A tryptophan on a loop lay between a helix and a proline-containing stretch at the site in question, on the GreA/GreB C-terminal domain-containing transcription elongation factor from Devosia sp. The binder was a helical miniprotein of 70 residues. Every structure and every change in binding here was computed, and none was measured.

Target sequence: MHGHHPTVITTSDHDRLQGMMCTMIGARTPFASLLRHKLGSAVVMLPTDIGPDVVTAGRRVRFKLDGDRSEEQVVTWEPQVPGEDESLSLWVPRGLALLGLSIGQSISYTTSTQQTELVEIECVFSDDDAWLLPGPLGESADSRDAEPAVSEHQAADSTLHT

Starting binder: SVPRSVEFFRLMAETEDDPELPELIDALARAGTPEEREAIYEKLRALLPFQFAAMSKARIARIERELLGR

Predicted starting complex, target first:
């Protein structure tokens, strides 16, 4: 039930999704089903053509889980590291579900425990946000380099829900 | 640590379609020495080429240090 918006994906992420699919051809798992949906609805763009509101690998994303609480994680092609809350791997259902969505879009997916979850994109932090100057170090996590953590000005204003 | 590295592989196996992966990971968890883990690790690495290609050299080195004593 995921056909109401395209998955907007960079060329490099699309190549990686195709590689991932090669390891699962014929698989009947919920993850493989979600992957086929992402590839089947993919709109592939050069990185320069993708807007800052789209979830791509490497971007930090704030999303709401089941209408309840928000999570904020960096989406990555690295495998999921147990116990680490900073990153969300594209090799797990939640990470794959977020890929290619824009702010305000949502998707339902099945977890590895066969439960359905709904995520909705609240914020995407991209390289374009790096032009916004964060506060001094000790203010924001971005002073060390241009990572997705350059988001402190938006974090300081995150008390306002939209 | 060995338990954290084993859990790392278990998460990878949850979305893979290869039944050999869960068996190897269980064997990895049961192995008591770095030598026993080495043979299993090499098989795991061969079955997960895309995931390993996505990892940094530092992360791979940490896993190998934890599992193999390297």
């Amino acid at each position: 039930m995921h056909g109401h918006h395209p998955t907007v994906i960079t060329t490099s992420d699309h190549d990686r999704l195709q590689g991932m699919m090669c390891t699962m051809i014929g698989a009947r798992t919920p993850f493989a089903s979600l992957l086929r949906h992402k590839l089947g609805s993919a709109v592939v763009m050069l990185p320069t053509d993708i807007g800052p509101d789209v979830v791509t690998a490497g971007r930090r994303v704030r999303f709401k889980l089941d209408g309840d609480r928000s999570e904020e994680q960096v989406v990555t092609w690295e495998p999921q590291v147990p116990g680490e809350d900073e990153s969300l791997s594209l090799w797990v259902p939640r990470g794959l579900a977020l890929l290619g969505l824009s702010i305000g879009q949502s998707i339902s997916y099945t977890t590895s425990t066969q439960q359905t979850e709904l995520v909705e994109i609240e914020c995407v932090f991209s390289d374009d946000d790096a032009w916004l100057l964060p506060g001094p170090l000790g203010e924001s996590a971005d002073s060390r380099d241009a990572e997705p953590a350059v988001s402190e000005h938006q974090a300081a204003d995150s008390t306002l829900h939209t | 640590s060995v338990p954290r590295s084993v859990e790392f592989f278990r998460l990878m196996a949850e979305t893979e379609d290869d039944p050999e992966l869960p068996e190897l990971i269980d064997a990895l968890a049961r192995a008591g020495t770095p030598e026993e883990r080495e043979a299993i690790y090499e098989k795991l690495r061969a079955l997960l080429p895309f995931q390993f290609a996505a990892m940094s050299k530092a992360r791979i080195a940490r896993i190998e240090r934890e599992l193999l004593g390297r």

That tryptophan, target W91, initially touched binder T15, F50 and Q51. The binder's first helix laid E7, F8, L11 and M12 along the target loop from P79 to P82, while binder E16 and D17 reached target T23 and A27. Each design was made from the best so far, the incumbent, and judged against it.

Applied to the starting binder, A54→F was predicted to favor binding. The alanine, in the fourth helix, had reached only target W77, whereas the phenyl ring also met target R16 and W91. Binder F50 picked up target M20, and binder Q51 let go of target P79. The ring probably filled space by the tryptophans that a methyl group had left open. This became the incumbent.

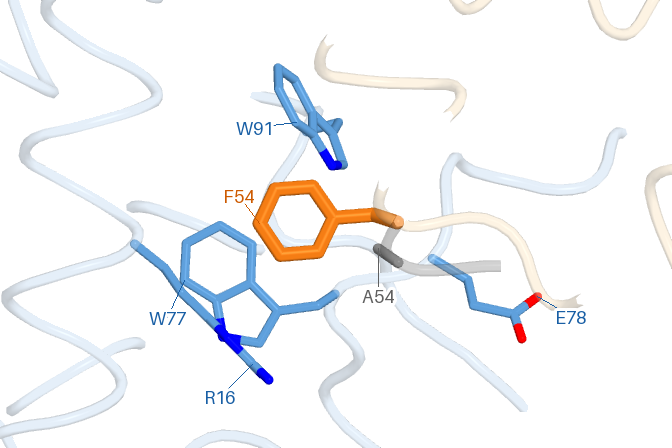
A54→F beside target R16, W77, E78 and W91, with the old side chain gray, the new one orange and target residues blue. Throughout, dashed lines are the polar contacts of just the one model drawn; only those that persist from model to model count as bonds in the text.

With F8→W, the binder was expected to grip the target far worse. From the first helix, F8 had rested along target P79, Q80, V81 and P82. The variant could not be placed reliably, so I can only suspect that the indole was too bulky for that loop. F8 stayed.

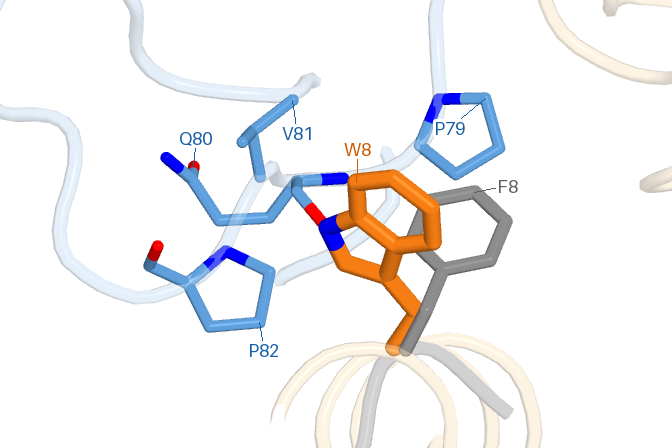
F8→W with target P79, Q80, V81 and P82.

The predicted affinity conferred by F54→Y trailed the incumbent's by a wide margin. No trustworthy pose emerged to compare with the phenylalanine's seat among target R16, W77 and W91. Burying a hydroxyl there without a partner could have been costly, and F54 was kept.

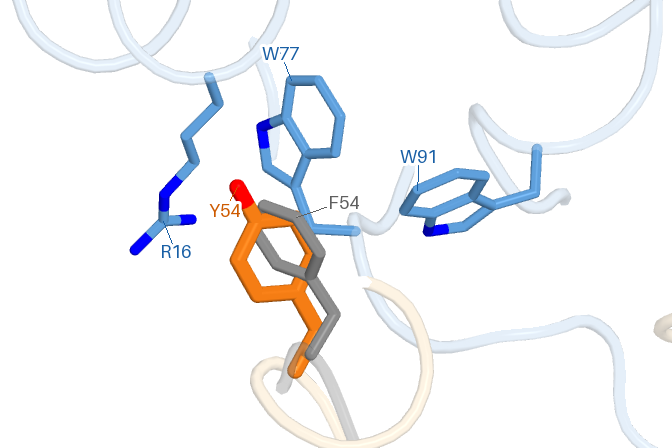
F54→Y with target R16, W77 and W91.

For the F50→L variant, the computed strength of binding grew. This fourth-helix phenylalanine had touched target G19, M20, T23 and W91, and leucine retained only M20 and W91. The lost contacts do not explain the gain, though a smaller, more flexible side chain may have settled more easily against the target helix. L50 was carried forward.

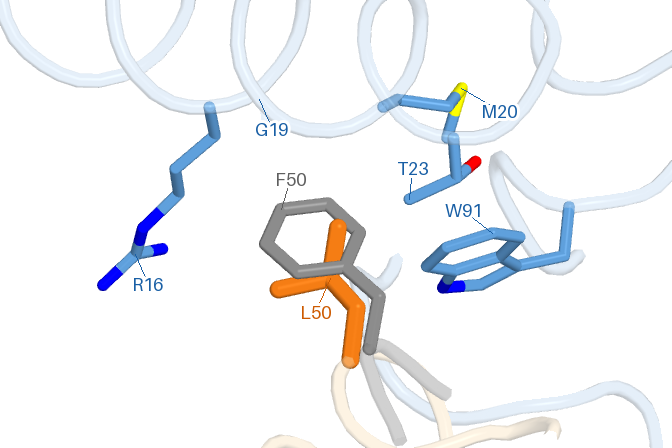
F50→L with target G19, M20, T23 and W91.

All told, the T15→P variant was predicted to bind much more weakly. The threonine, in the loop after the first helix, had leaned on target F31, and the variant had no dependable pose. Proline restricts the backbone, which perhaps did not suit the loop with the neighbors it then had. The incumbent stood.

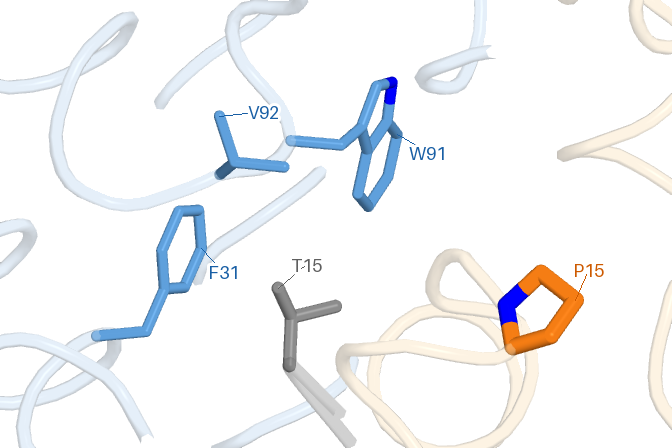
T15→P, laid onto the earlier design's pose, with target F31, W91 and V92.

Applied to the incumbent, Q51→W strongly disfavored modelled binding. Glutamine had lain against target W91 from the fourth helix. With no credible placement of the variant, crowding or the loss of the polar amide remained guesses. The replacement was dropped.

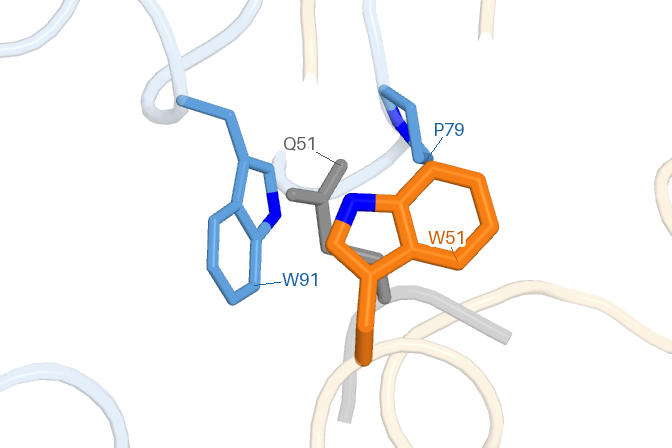
Q51→W with target P79 and W91.

With R4→Q, the binder's predicted grip was about the same. By now this arginine, early in the first helix, had no stable partner on the target, and glutamine only grazed target P82. Little was lost or gained, and R4 remained.

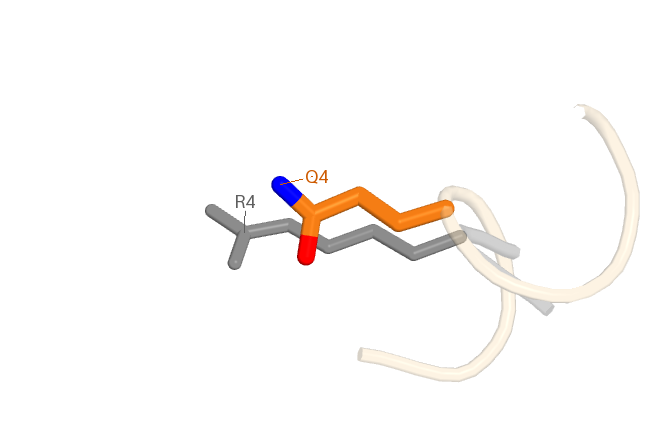
R4→Q, with no target residue near enough to draw.

The affinity computed for Q51→V fell far below the incumbent's. Valine kept target W91 and added P79. Elsewhere, binder M12 reached target W91, binder E14 and the S56 backbone hydrogen-bonded to target S112 and E78 respectively, and binder F8 lost target V81. These mostly added contacts do not account for the drop. Since both a larger and a smaller hydrophobic residue had fared badly, glutamine's shape or polarity probably mattered, and it stayed.

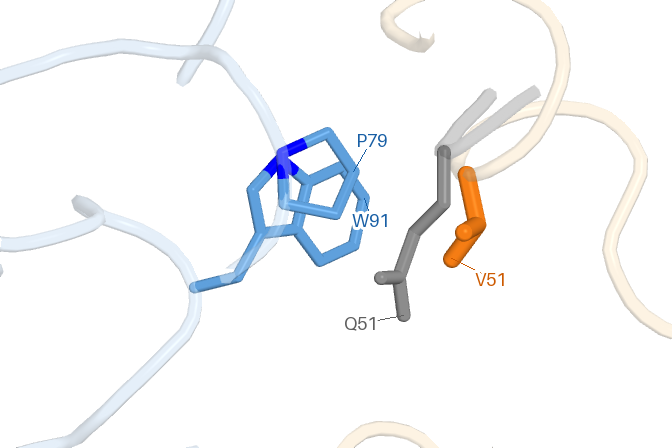
Q51→V with target P79 and W91.

For the E14→Q + E16→Y variant, predicted binding strengthened. At the end of the first helix, Q14 settled against target S112, which glutamate had only brushed. In the following loop, E16 had skimmed target T23 and W91, whereas Y16 hydrogen-bonded to T23 and lay against both T23 and M24. Binder T15 also gained a hydrogen bond to the target W91 backbone. Trading charges for neutral hydrogen-bonding groups plausibly suited this partly hydrophobic surface, though neither replacement could be credited alone. Both entered the incumbent.

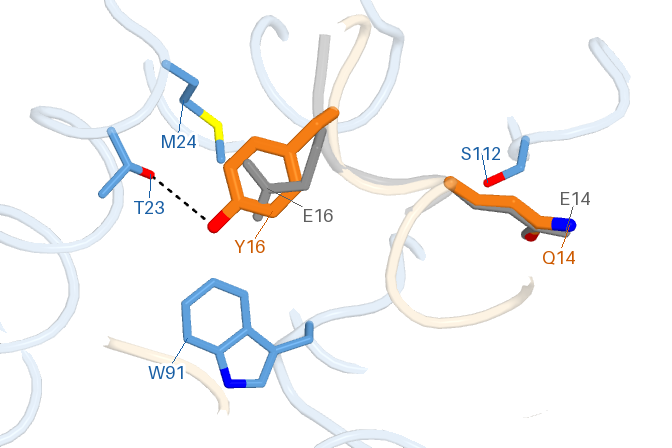
E14→Q + E16→Y with target T23, M24, W91 and S112.

Overall, the K57→P variant was expected to bind no differently. Neither residue made lasting contact with the target, and the start of a helix, here the fifth, often tolerates proline. It was not adopted.

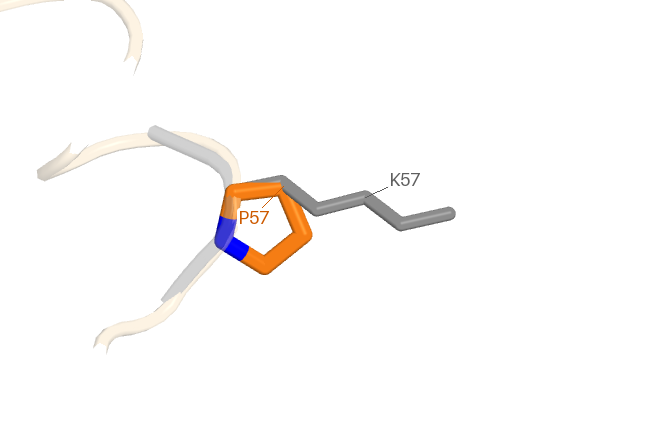
K57→P, with no target residue close enough to show.

Made in the incumbent, R59→N was neutral for predicted binding. The fifth-helix arginine's salt bridge to target E78 gave way to a hydrogen bond with the same residue, and binder T15 picked up target M24. The positive charge seemed dispensable, but with nothing gained R59 stayed.

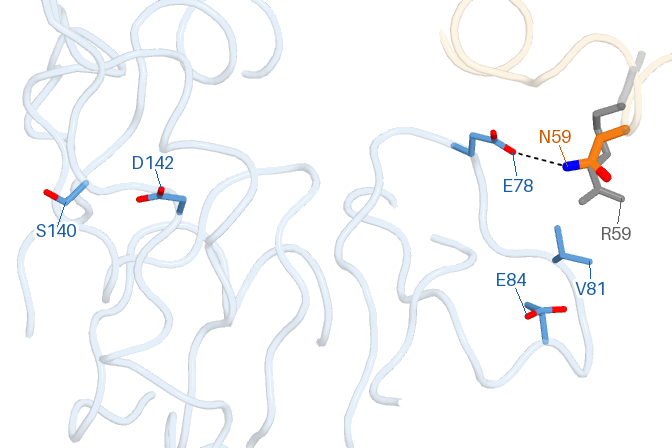
R59→N with target E78, V81 and E84.

With D17→S + R59→L, the binder was modelled to grip the target worse. The loop aspartate had rested on target A27 and T29, which serine scarcely reached. Leucine exchanged the salt bridge to target E78 for packing against E78 and V81. Binder S56 gained a hydrogen bond to target E78, and binder R62 a salt bridge to target E84. Since the charge at 59 had just appeared expendable, I suspected the loosened loop contact, but D17→S was never tried alone. Neither replacement was kept.

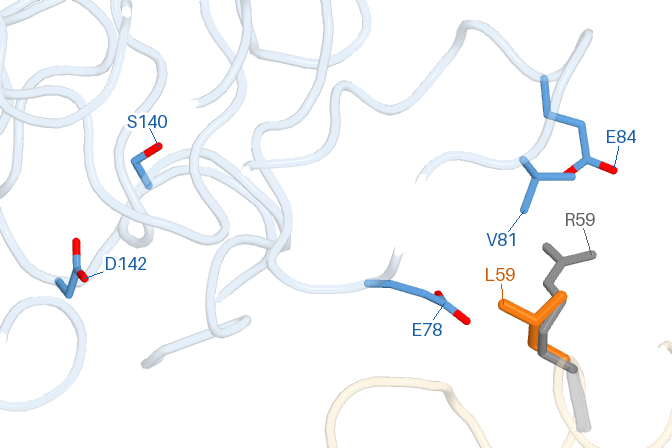
R59→L with target E78, V81 and E84.

The expected affinity with L50→I lagged far behind the incumbent's. Leucine at this stage touched target T23 and W91, and so did isoleucine, so the contacts offered no explanation. Leucine was retained.

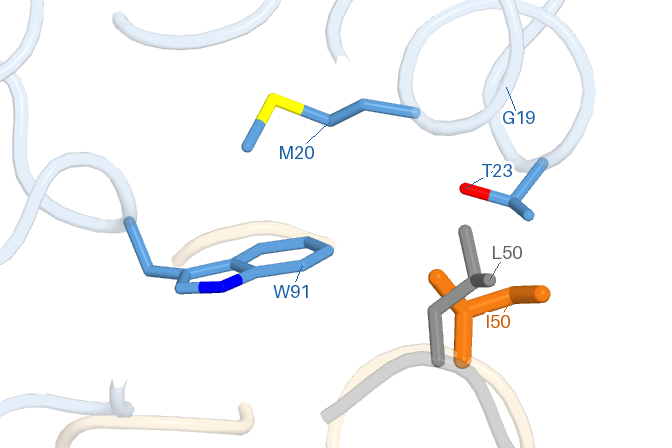
L50→I with target G19, M20, T23 and W91.

For T15→P, tried again on the current incumbent, the computed strength of binding rose. Threonine had touched target F31 and hydrogen-bonded to the target W91 backbone. Proline kept F31, added target M24 and made a backbone hydrogen bond to target T29. Binder Q14 took over the bond to the W91 backbone, while binder D17 lost its packing against T29. Only E14→Q + E16→Y separated this design from the earlier proline variant, so the new neighbors apparently let the rigid ring sit against a hydrophobic patch. P15 was carried forward.

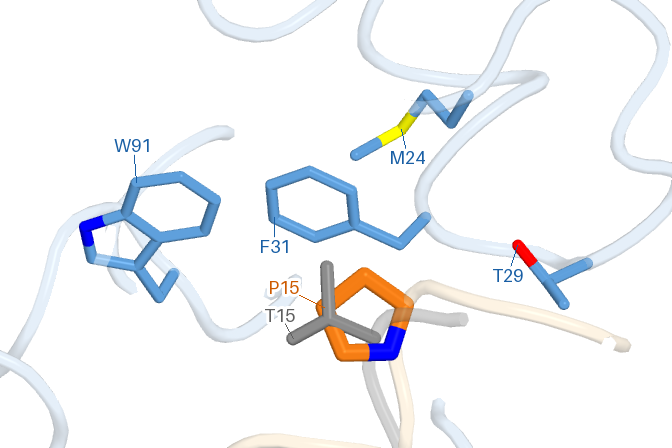
T15→P with target M24, T29, F31 and W91.

All told, the M55→F variant was predicted to bind far more weakly. Methionine, in the loop after the fourth helix, had touched target P79, and phenylalanine added E78. Binder R59 formed salt bridges to target E78 and E84, but binder F8 lost target Q80 and binder Q14 lost its bond to the target W91 backbone. The stiff ring may have disturbed the seating of the first helix. M55 stayed.

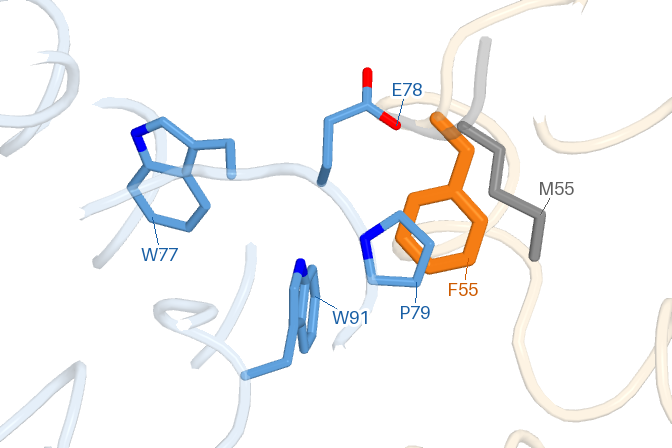
M55→F with target W77, E78, P79 and W91.

Applied to the incumbent, P15→F heavily disfavored computed binding. Proline had engaged target M24, T29 and F31, but the variant found no convincing pose. Hydrophobicity alone seemed insufficient, and compactness or backbone shape probably counted too. Proline remained.

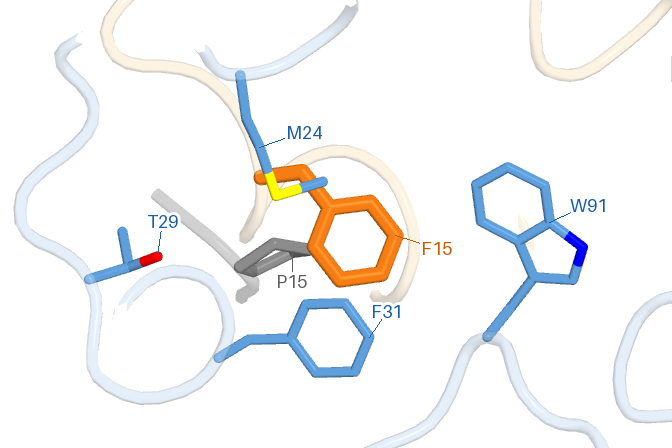
P15→F with target M24, T29, F31 and W91.

With R59→L alone, the binder was expected to hold the target about as well as before. Arginine now touched only target V81, and leucine met both E78 and V81. The pose shifted, costing binder Q14 its bond to the target W91 backbone and binder Q51 its contact with target P79. This pointed further toward D17→S as the liability in the earlier pair, although the background had changed. The incumbent stood.

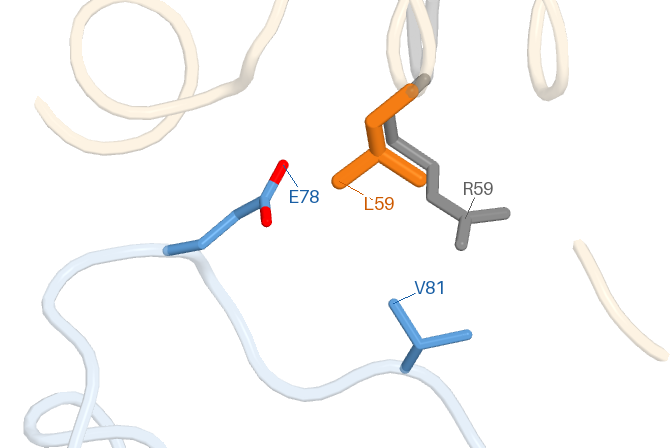
R59→L with target E78 and V81.

The predicted affinity conferred by E7→M roughly equalled the incumbent's. Both side chains lay against target P82 from the first helix, suggesting that the contact needed only a stretch of carbon chain, charged or not. E7 was kept.

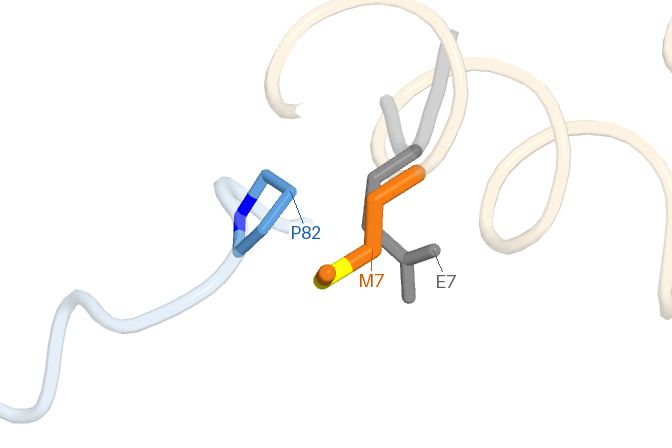
E7→M with target P82.

For the L11→Q + L50→V variant, modelled binding persisted at about the same strength. In the first helix, Q11 kept target Q80 but lost P82, while V50 kept target T23 and W91 but lost M20. Binder Q14 lost its bond to the target W91 backbone, and binder R59 left target V81. The contacts do not show why these losses were tolerated. Valine branches at the same carbon as isoleucine, so branching alone was an unlikely reason for the L50→I result. The pair was not adopted.

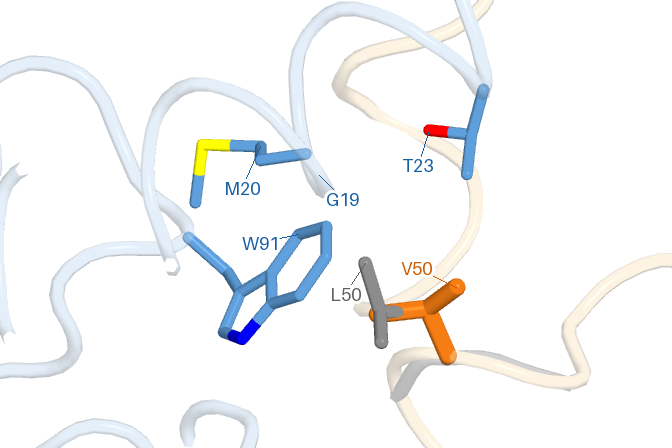
L50→V with target G19, M20, T23 and W91.

The best design overall therefore carried E14→Q + T15→P + E16→Y + F50→L + A54→F. It was predicted to bind far better than the starting binder, with a confidently modelled interface.

Final binder: SVPRSVEFFRLMAQPYDDPELPELIDALARAGTPEEREAIYEKLRALLPLQFAFMSKARIARIERELLGR

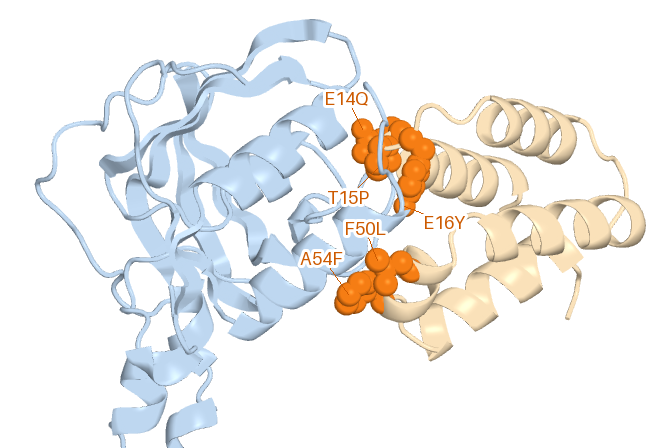
The final complex, with the target pale blue, the binder pale orange and the side chains that differ from the start as orange spheres.

The predictions favored a binder that surrounded target W91 with closely fitted side chains. On the fourth helix, that meant phenylalanine at 54 against target R16, W77 and W91, leucine at 50 against target M20, T23 and W91, and glutamine at 51 against target P79 and W91. Along the target loop from P79 to P82, they favored phenylalanine at binder position 8 and flexible methionine at 55. Around the end of the first helix they favored a cooperating set: glutamine at 14 bonding to target S112 and the W91 backbone, tyrosine at 16 on target T23 and M24, and, given those neighbors, proline at 15 on target M24 and F31. Aspartate at 17, finally bonded to the target R28 backbone, was probably worth keeping.

Binder positions 4, 7, 57 and 59 were indifferent to the single replacements tried. The predictions argued against tryptophan at 8 or 51, phenylalanine at 15 or 55, tyrosine at 54, isoleucine at 50 and valine at 51. Extra bulk and extra contacts were poor guides here, and the worth of a replacement could depend on the residues beside it.